# Editing a nanobody against a bacterial DNA-binding protein

The target is a DNA-binding protein from Gammaproteobacteria, or possibly one domain of it. The site is largely helical and mixes hydrophobic side chains with charged ones. All structures and binding effects here are computed predictions, not laboratory measurements.

Target sequence: MKIKLSPLEREALLLGLLSEFFSDQVSTGELLRRLRKDMLNMSQEEFSSLVKISRRTLSDIETDKGSQSLSVLGRAFRPFGLKIGLLPRSQQLLKKILEKEFEATDGQGKVK

Starting nanobody: EVQLVESGGGLVQPGGSLRLSCAASGFTLSDYFMSWVRQAPGKGLEWIGRIWPNGNTDYNPSLKSLVTISRDNSKNTLYLQMNSLRAEDTATYYCARGENVFTQYFDIWGQGTTVTVSS

Numbering is sequential along each chain and follows no antibody scheme. In the starting model, the nanobody's CDR3 loop places F102 among target residues R10, E11, L14, M39 and F80. CDR2 lies against the target's L50, and D31 in CDR1 forms a salt bridge with its K52. Each variant is made from the current lead, the best design so far.

## 1. P53F and N100F

What P53F and N100F do to predicted binding is weaken it. In the current lead, P53 rests on target L50, and N100 lies against target P79 and G81. The variant has no reliable pose, so its contacts are unknown. Phenylalanine may be too bulky at either spot, or CDR2 may miss the rigidity of proline.

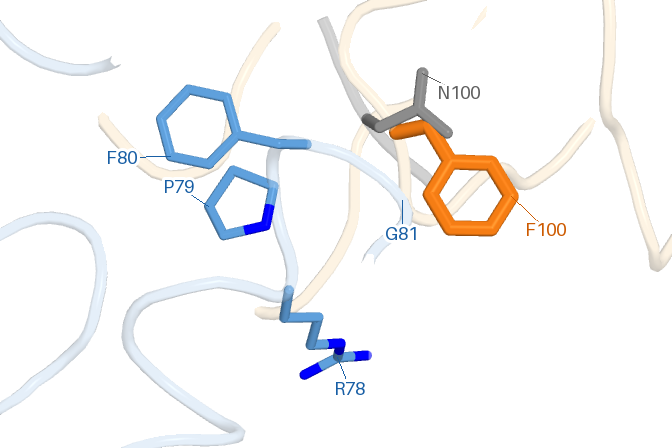
N100F beside target R78, P79, F80 and G81, with the old side chain in gray, the new one in orange and target residues in blue. Each close-up shows one of several predicted models, with close polar atoms joined by dashes; a bond that most other predictions lack is treated as absent in the text.

## 2. D31F, E99L and F102Y

With D31F, E99L and F102Y, the binder is predicted to fall far short of the current lead. D31F removes the charge that pairs with target K52, E99L replaces an acid that only grazes target R78, and F102Y adds a hydroxyl to a well-surrounded ring. The lost salt bridge is a plausible cost, but the variant cannot be placed with confidence and no edit is isolated.

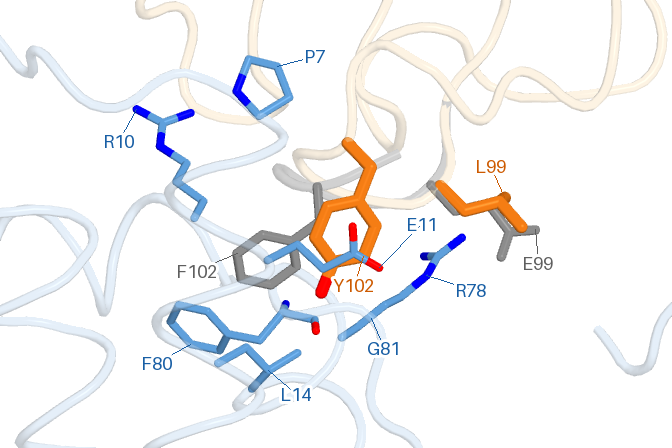
F102Y and E99L laid onto the earlier design's pose, near target R10, E11, L14, R78 and F80.

## 3. P53I and V101M

One would expect the P53I and V101M variant to bind more weakly than the current lead. The binder's V101 touches target P79, and their backbones share a hydrogen bond. Trading compact valine for flexible methionine could disturb that arrangement, while P53I changes the contact with target L50. The new pose is too uncertain to confirm either effect.

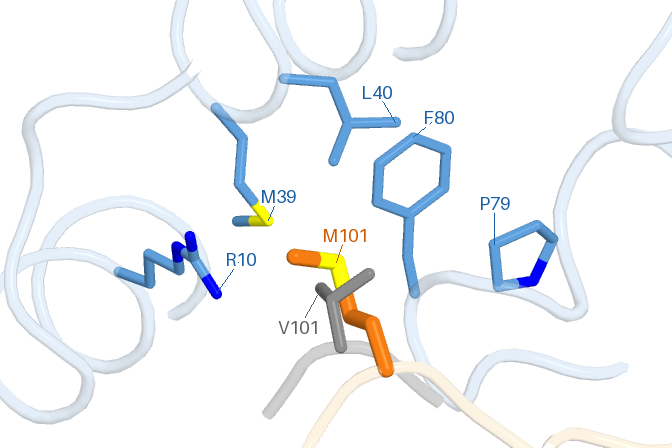
V101M with target R10, M39, L40, P79 and F80.

## 4. Y32F and F102E

Y32F and F102E versus the current lead: the predicted advantage goes to the lead. The binder's Y32 hardly reaches target R78, so F102E looks the likelier cause. No dependable pose emerges, but in the old one a glutamate would bring negative charge next to the target's E11 and its hydrophobic L14, M39 and F80.

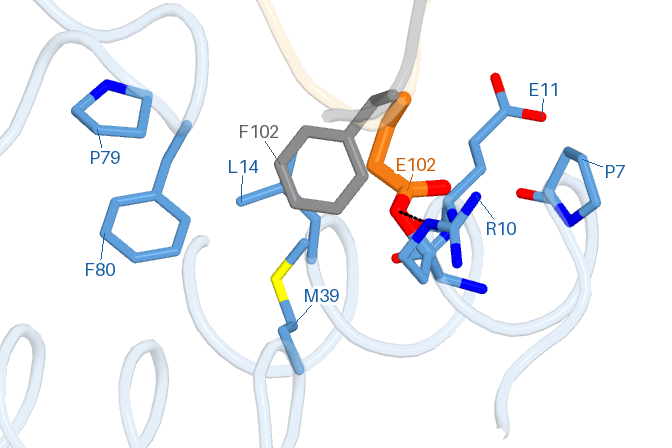
F102E among target R10, E11, L14, M39 and F80.

## 5. F33T and F102R

The modelled effect of F33T and F102R is to weaken binding sharply. The binder gives up aromatic rings at position 33, against target P79, and at 102, against target L14, M39 and F80. Arginine could in principle pair with target E11, but the variant finds no convincing placement. Burying its charge may cost too much.

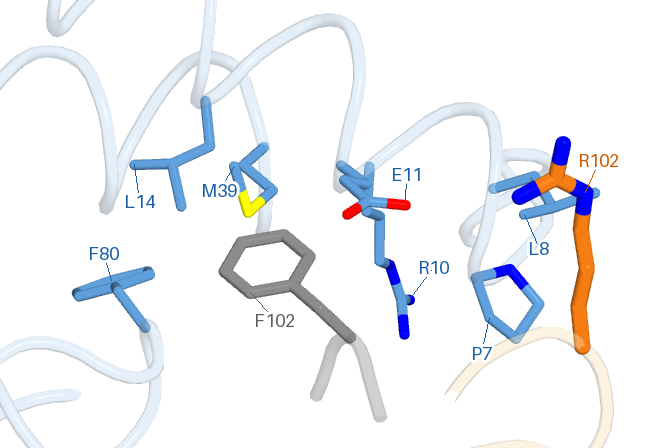
F102R superimposed on the earlier design's pose, with target R10, E11, L14, M39 and F80.

## 6. P53L, N100Y and F102Y

Assessed with P53L, N100Y and F102Y, the binder is predicted to underperform the current lead badly. The side chains facing target L50, P79 and L14 all grow, and the binding arrangement becomes unclear. Crowding is one possible reason, though it cannot be pinned on any single edit.

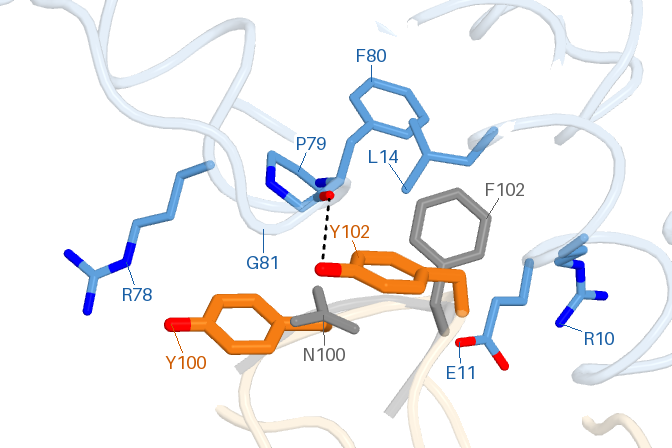
F102Y and N100Y with target R10, E11, L14, P79, F80 and G81.

## 7. W52K, N100T and T103Y

One would expect W52K, N100T and T103Y to give much weaker binding than the current lead. The binder's W52 spreads across target R10, L40, M42 and L50. Lysine lacks that broad face and would bring positive charge toward R10. N100T also alters the contact with target P79 and G81, and T103Y enlarges a residue that skims target P7. Without a trustworthy pose, the lost tryptophan is only a suspect.

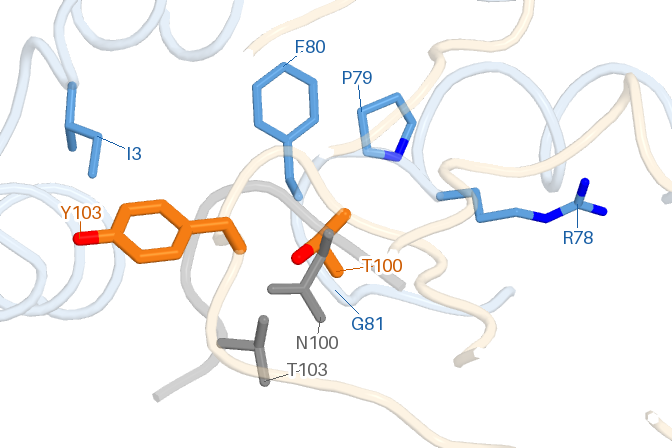
N100T and T103Y with target I3, R78, P79, F80 and G81.

## 8. F33Y, E99D and F102Y

F33Y, E99D and F102Y versus the current lead: predicted binding favors the variant, which becomes the new lead. Its Y33 still rests on target P79, and D99, like the glutamate before it, only brushes target R78. Y102 keeps the packing against target R10, E11, L14 and F80, loses M39, and adds a hydrogen bond to the F80 backbone.

Elsewhere, the binder's D31 and T57 gain backbone hydrogen bonds to target R78 and K4, respectively, and its W47 meets target P7. The salt bridge to target K52 drops out, as do the contacts of W52 with target L40 and P53 with target L50. The new hydrogen bonds may outweigh these losses, but F102Y also appears in variants 2 and 6, so the credit belongs to the combination.

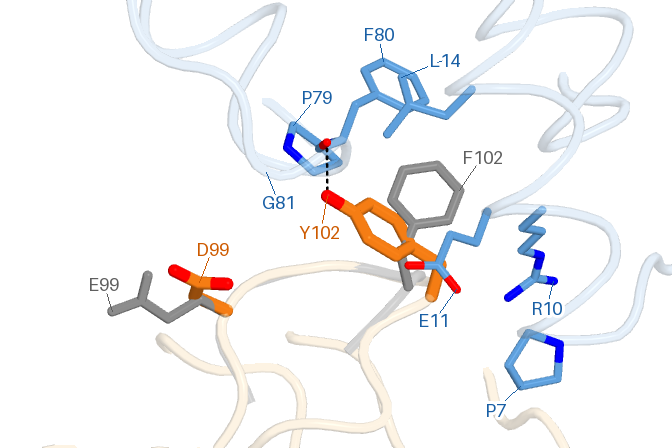
F102Y and E99D with target R10, E11, L14, P79 and F80.

## 9. D99E, N100E and Y102F

What D99E, N100E and Y102F do to computed binding is weaken it greatly. Positions 99 and 102 revert to their starting residues, removing the hydroxyl that presumably bonds to the target's F80 backbone. N100, now against target F80 and G81, becomes an acid, which those residues have no charge to balance. Either could matter, but the model settles on no clear pose.

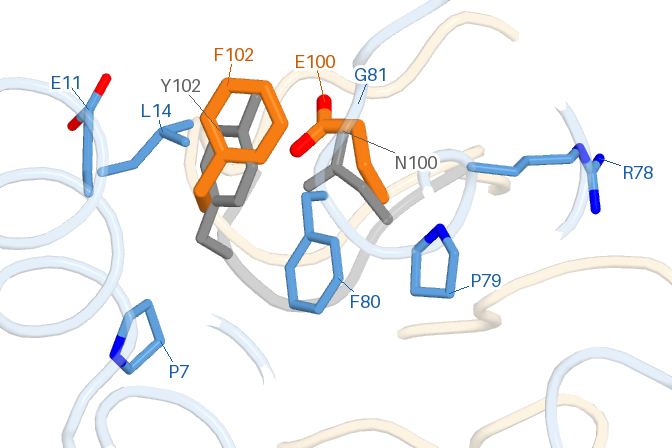
Y102F and N100E overlaid on the earlier design's pose, near target E11, L14, P79, F80 and G81.

## 10. N100F, Y102F and Q104D

With N100F, Y102F and Q104D, the binder is predicted to trail the current lead by a wide margin. Position 102 again loses its hydroxyl, while position 100 gains a ring beside target F80 and G81. Q104 makes only glancing contact with target P7, but it bonds to target E11 in the starting model, so an aspartate there might be repelled. The variant's own contacts remain unresolved.

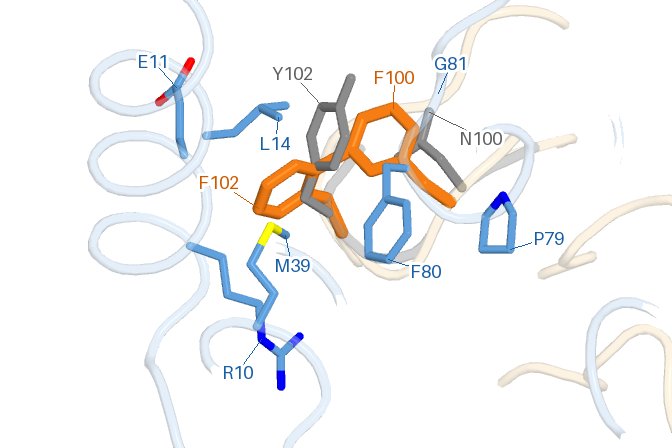
Y102F and N100F with target R10, E11, L14, M39, F80 and G81.

## 11. D58E and Y102P

One would expect the D58E and Y102P variant to bind far more weakly than the current lead. The binder's D58 forms salt bridges with target K4 and R10, and glutamate preserves its charge. Y102P is more drastic: it removes the ring lying against target L14 and F80 and constrains the backbone. That may distort CDR3, although no firm pose is available to show it.

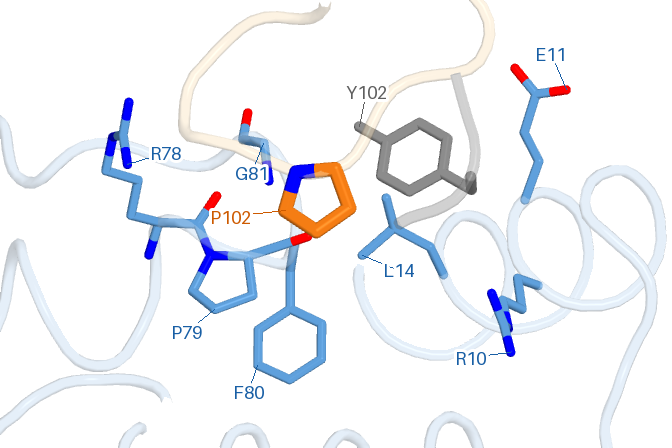
Y102P laid onto the earlier design's pose, with target R10, E11, L14 and F80.

## 12. D58E and Y102V

D58E and Y102V versus the current lead: the predicted advantage goes to the variant, and both edits carry forward. V102 gives up the hydrogen bond to target F80 but nestles against target R10, E11, L14, M39 and F80. E58 keeps the salt bridge to target R10, though not to K4.

Nearby, the binder's W52 regains target L40, N100 regains target P79, and V101 shifts its packing from target L40 to R10. T57 loses its bond to target K4. Because variant 11 shares D58E, the comparison isolates valine as far better than proline at 102, probably because it supplies hydrophobic contact without kinking the loop. Whether valine alone beats tyrosine is untested.

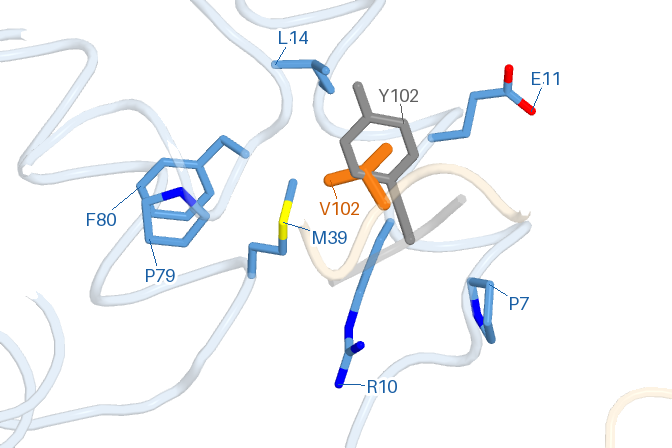
Y102V among target R10, E11, L14, M39 and F80.

## 13. P53W and V101W

The predicted effect of P53W and V101W is a large loss of binding. In the current lead's model, P53 touches target L50, and V101 makes backbone hydrogen bonds with target R10 and P79. Such bonds need a close approach, which tryptophan could obstruct. The variant has no well-defined pose, and as in variant 3, the two positions change together.

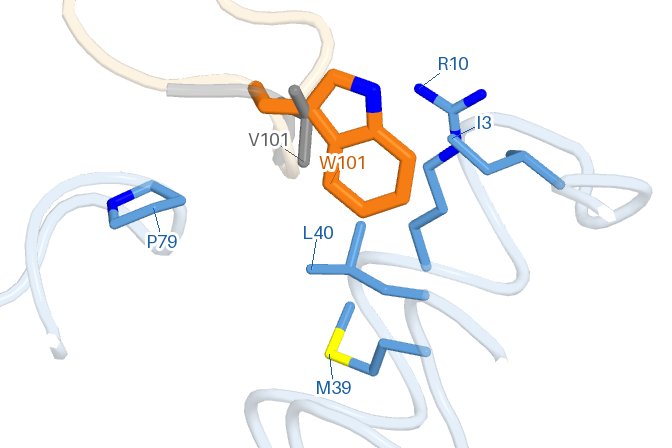
V101W with target I3, R10, M39, L40 and P79.

## 14. R50E and N100S

Assessed with R50E and N100S, the binder is predicted to do far worse than the current lead. Its R50 sits near the like-charged target R10, and E50 turns that into a salt bridge. But the pose shifts: E58 leaves target R10 for K4, V102 loses target R10 and L14, and S100 touches target F80 in place of P79 and G81.

The binder's V101 picks up target L40 and Y105 bonds to target E11, apparently without making up the difference. An attractive new charge pair can come with a poorer fit overall.

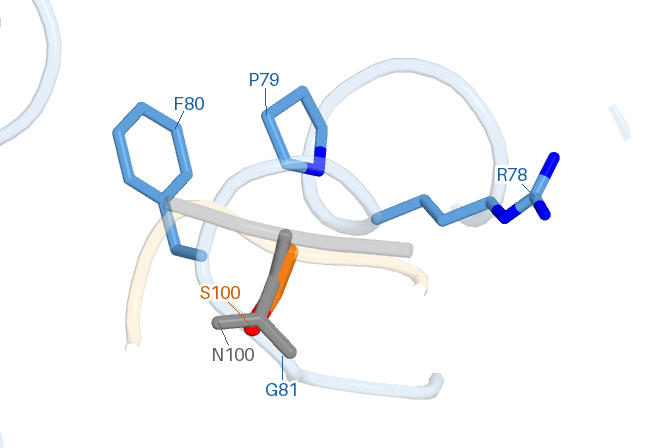
N100S beside target R78, P79, F80 and G81.

## 15. W52V and N100Q

One would expect W52V and N100Q to leave binding much weaker than in the current lead. Valine probably cannot span target L40 and L50 as the binder's W52 does, and glutamine lengthens the side chain against target P79 and G81. With the variant's placement in doubt, both explanations remain inferences.

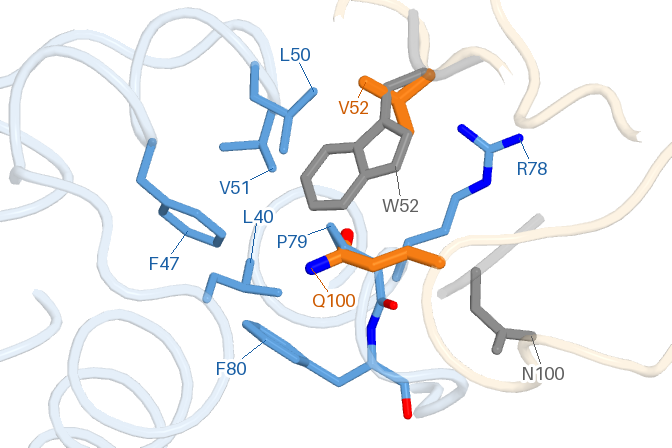
N100Q and W52V superimposed on the earlier design's pose, with target L40, L50, P79 and F80.

## 16. W52V, N56W and N100F

W52V, N56W and N100F versus the current lead: a large predicted advantage to the lead. The binder again loses its ring against target L40 and L50. It gains rings at 56, which scarcely reaches target K4, and at 100, beside target P79 and G81. No credible pose results, suggesting that aromatic bulk at these spots is no substitute for the original contacts.

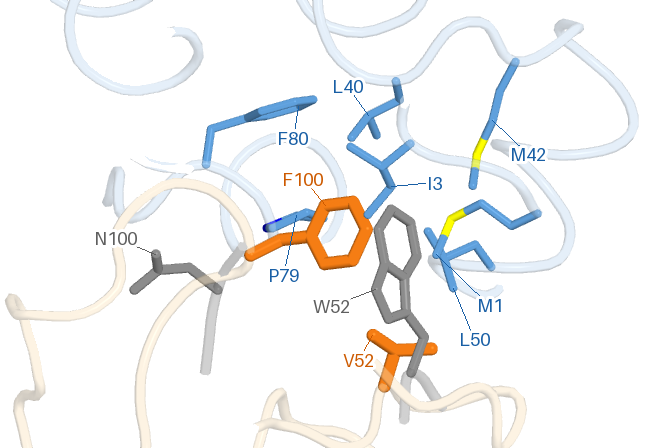
N100F and W52V with target L40, M42, L50, P79 and F80.

## 17. P53F, V102F and Q104E

What P53F, V102F and Q104E do to predicted binding is weaken it severely. F53 still meets target L50, and F102 touches the same target residues as valine. However, Q104, which rests on target P7, becomes an acid close to target E11.

The pose shifts, and N100 loses target P79 and G81, although T103 gains target P7 and Y105 packs against and bonds to target E11. Charge repulsion is a plausible cause, but the larger rings may contribute.

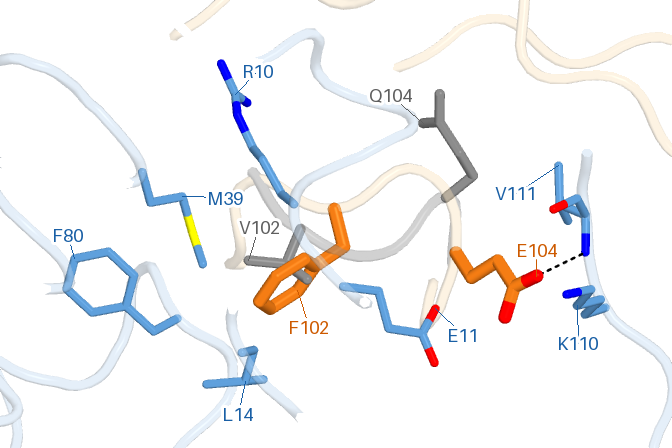
V102F and Q104E with target R10, E11, L14, M39 and F80.

## The final design and what this target wants

The best design is variant 12, which carries F33Y, D58E, E99D and F102V relative to the start. It is predicted to bind far better than the starting nanobody, with moderate confidence in the modelled interface.

Final sequence: EVQLVESGGGLVQPGGSLRLSCAASGFTLSDYYMSWVRQAPGKGLEWIGRIWPNGNTEYNPSLKSLVTISRDNSKNTLYLQMNSLRAEDTATYYCARGDNVVTQYFDIWGQGTTVTVSS

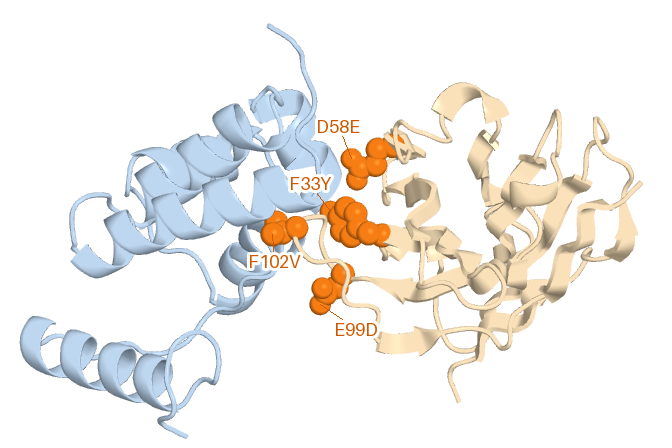
The whole final complex, with the target in pale blue, the binder in pale orange and side chains that differ from the start as orange spheres.

The predictions favor an uncharged, largely hydrophobic side chain at binder position 102, facing target L14, M39 and F80. Valine serves in the best design, and tyrosine or phenylalanine can also fit. Beside it, they favor compact N100 and V101 against target P79, with V101 making backbone hydrogen bonds.

Outside CDR3, the favored design keeps the broad ring of W52 on target L40 and L50, P53 and N54 on target L50, and an aromatic residue at 33 on target P79. Acids at binder positions 31 and 58 pair with target K52 and R10.

The predictions disfavor proline or a charge at 102, an acid at 104, replacing W52 or N100, and added bulk at 53 or 101. Most of these warnings come from combined edits, so they are firmer as a pattern than as verdicts on single residues.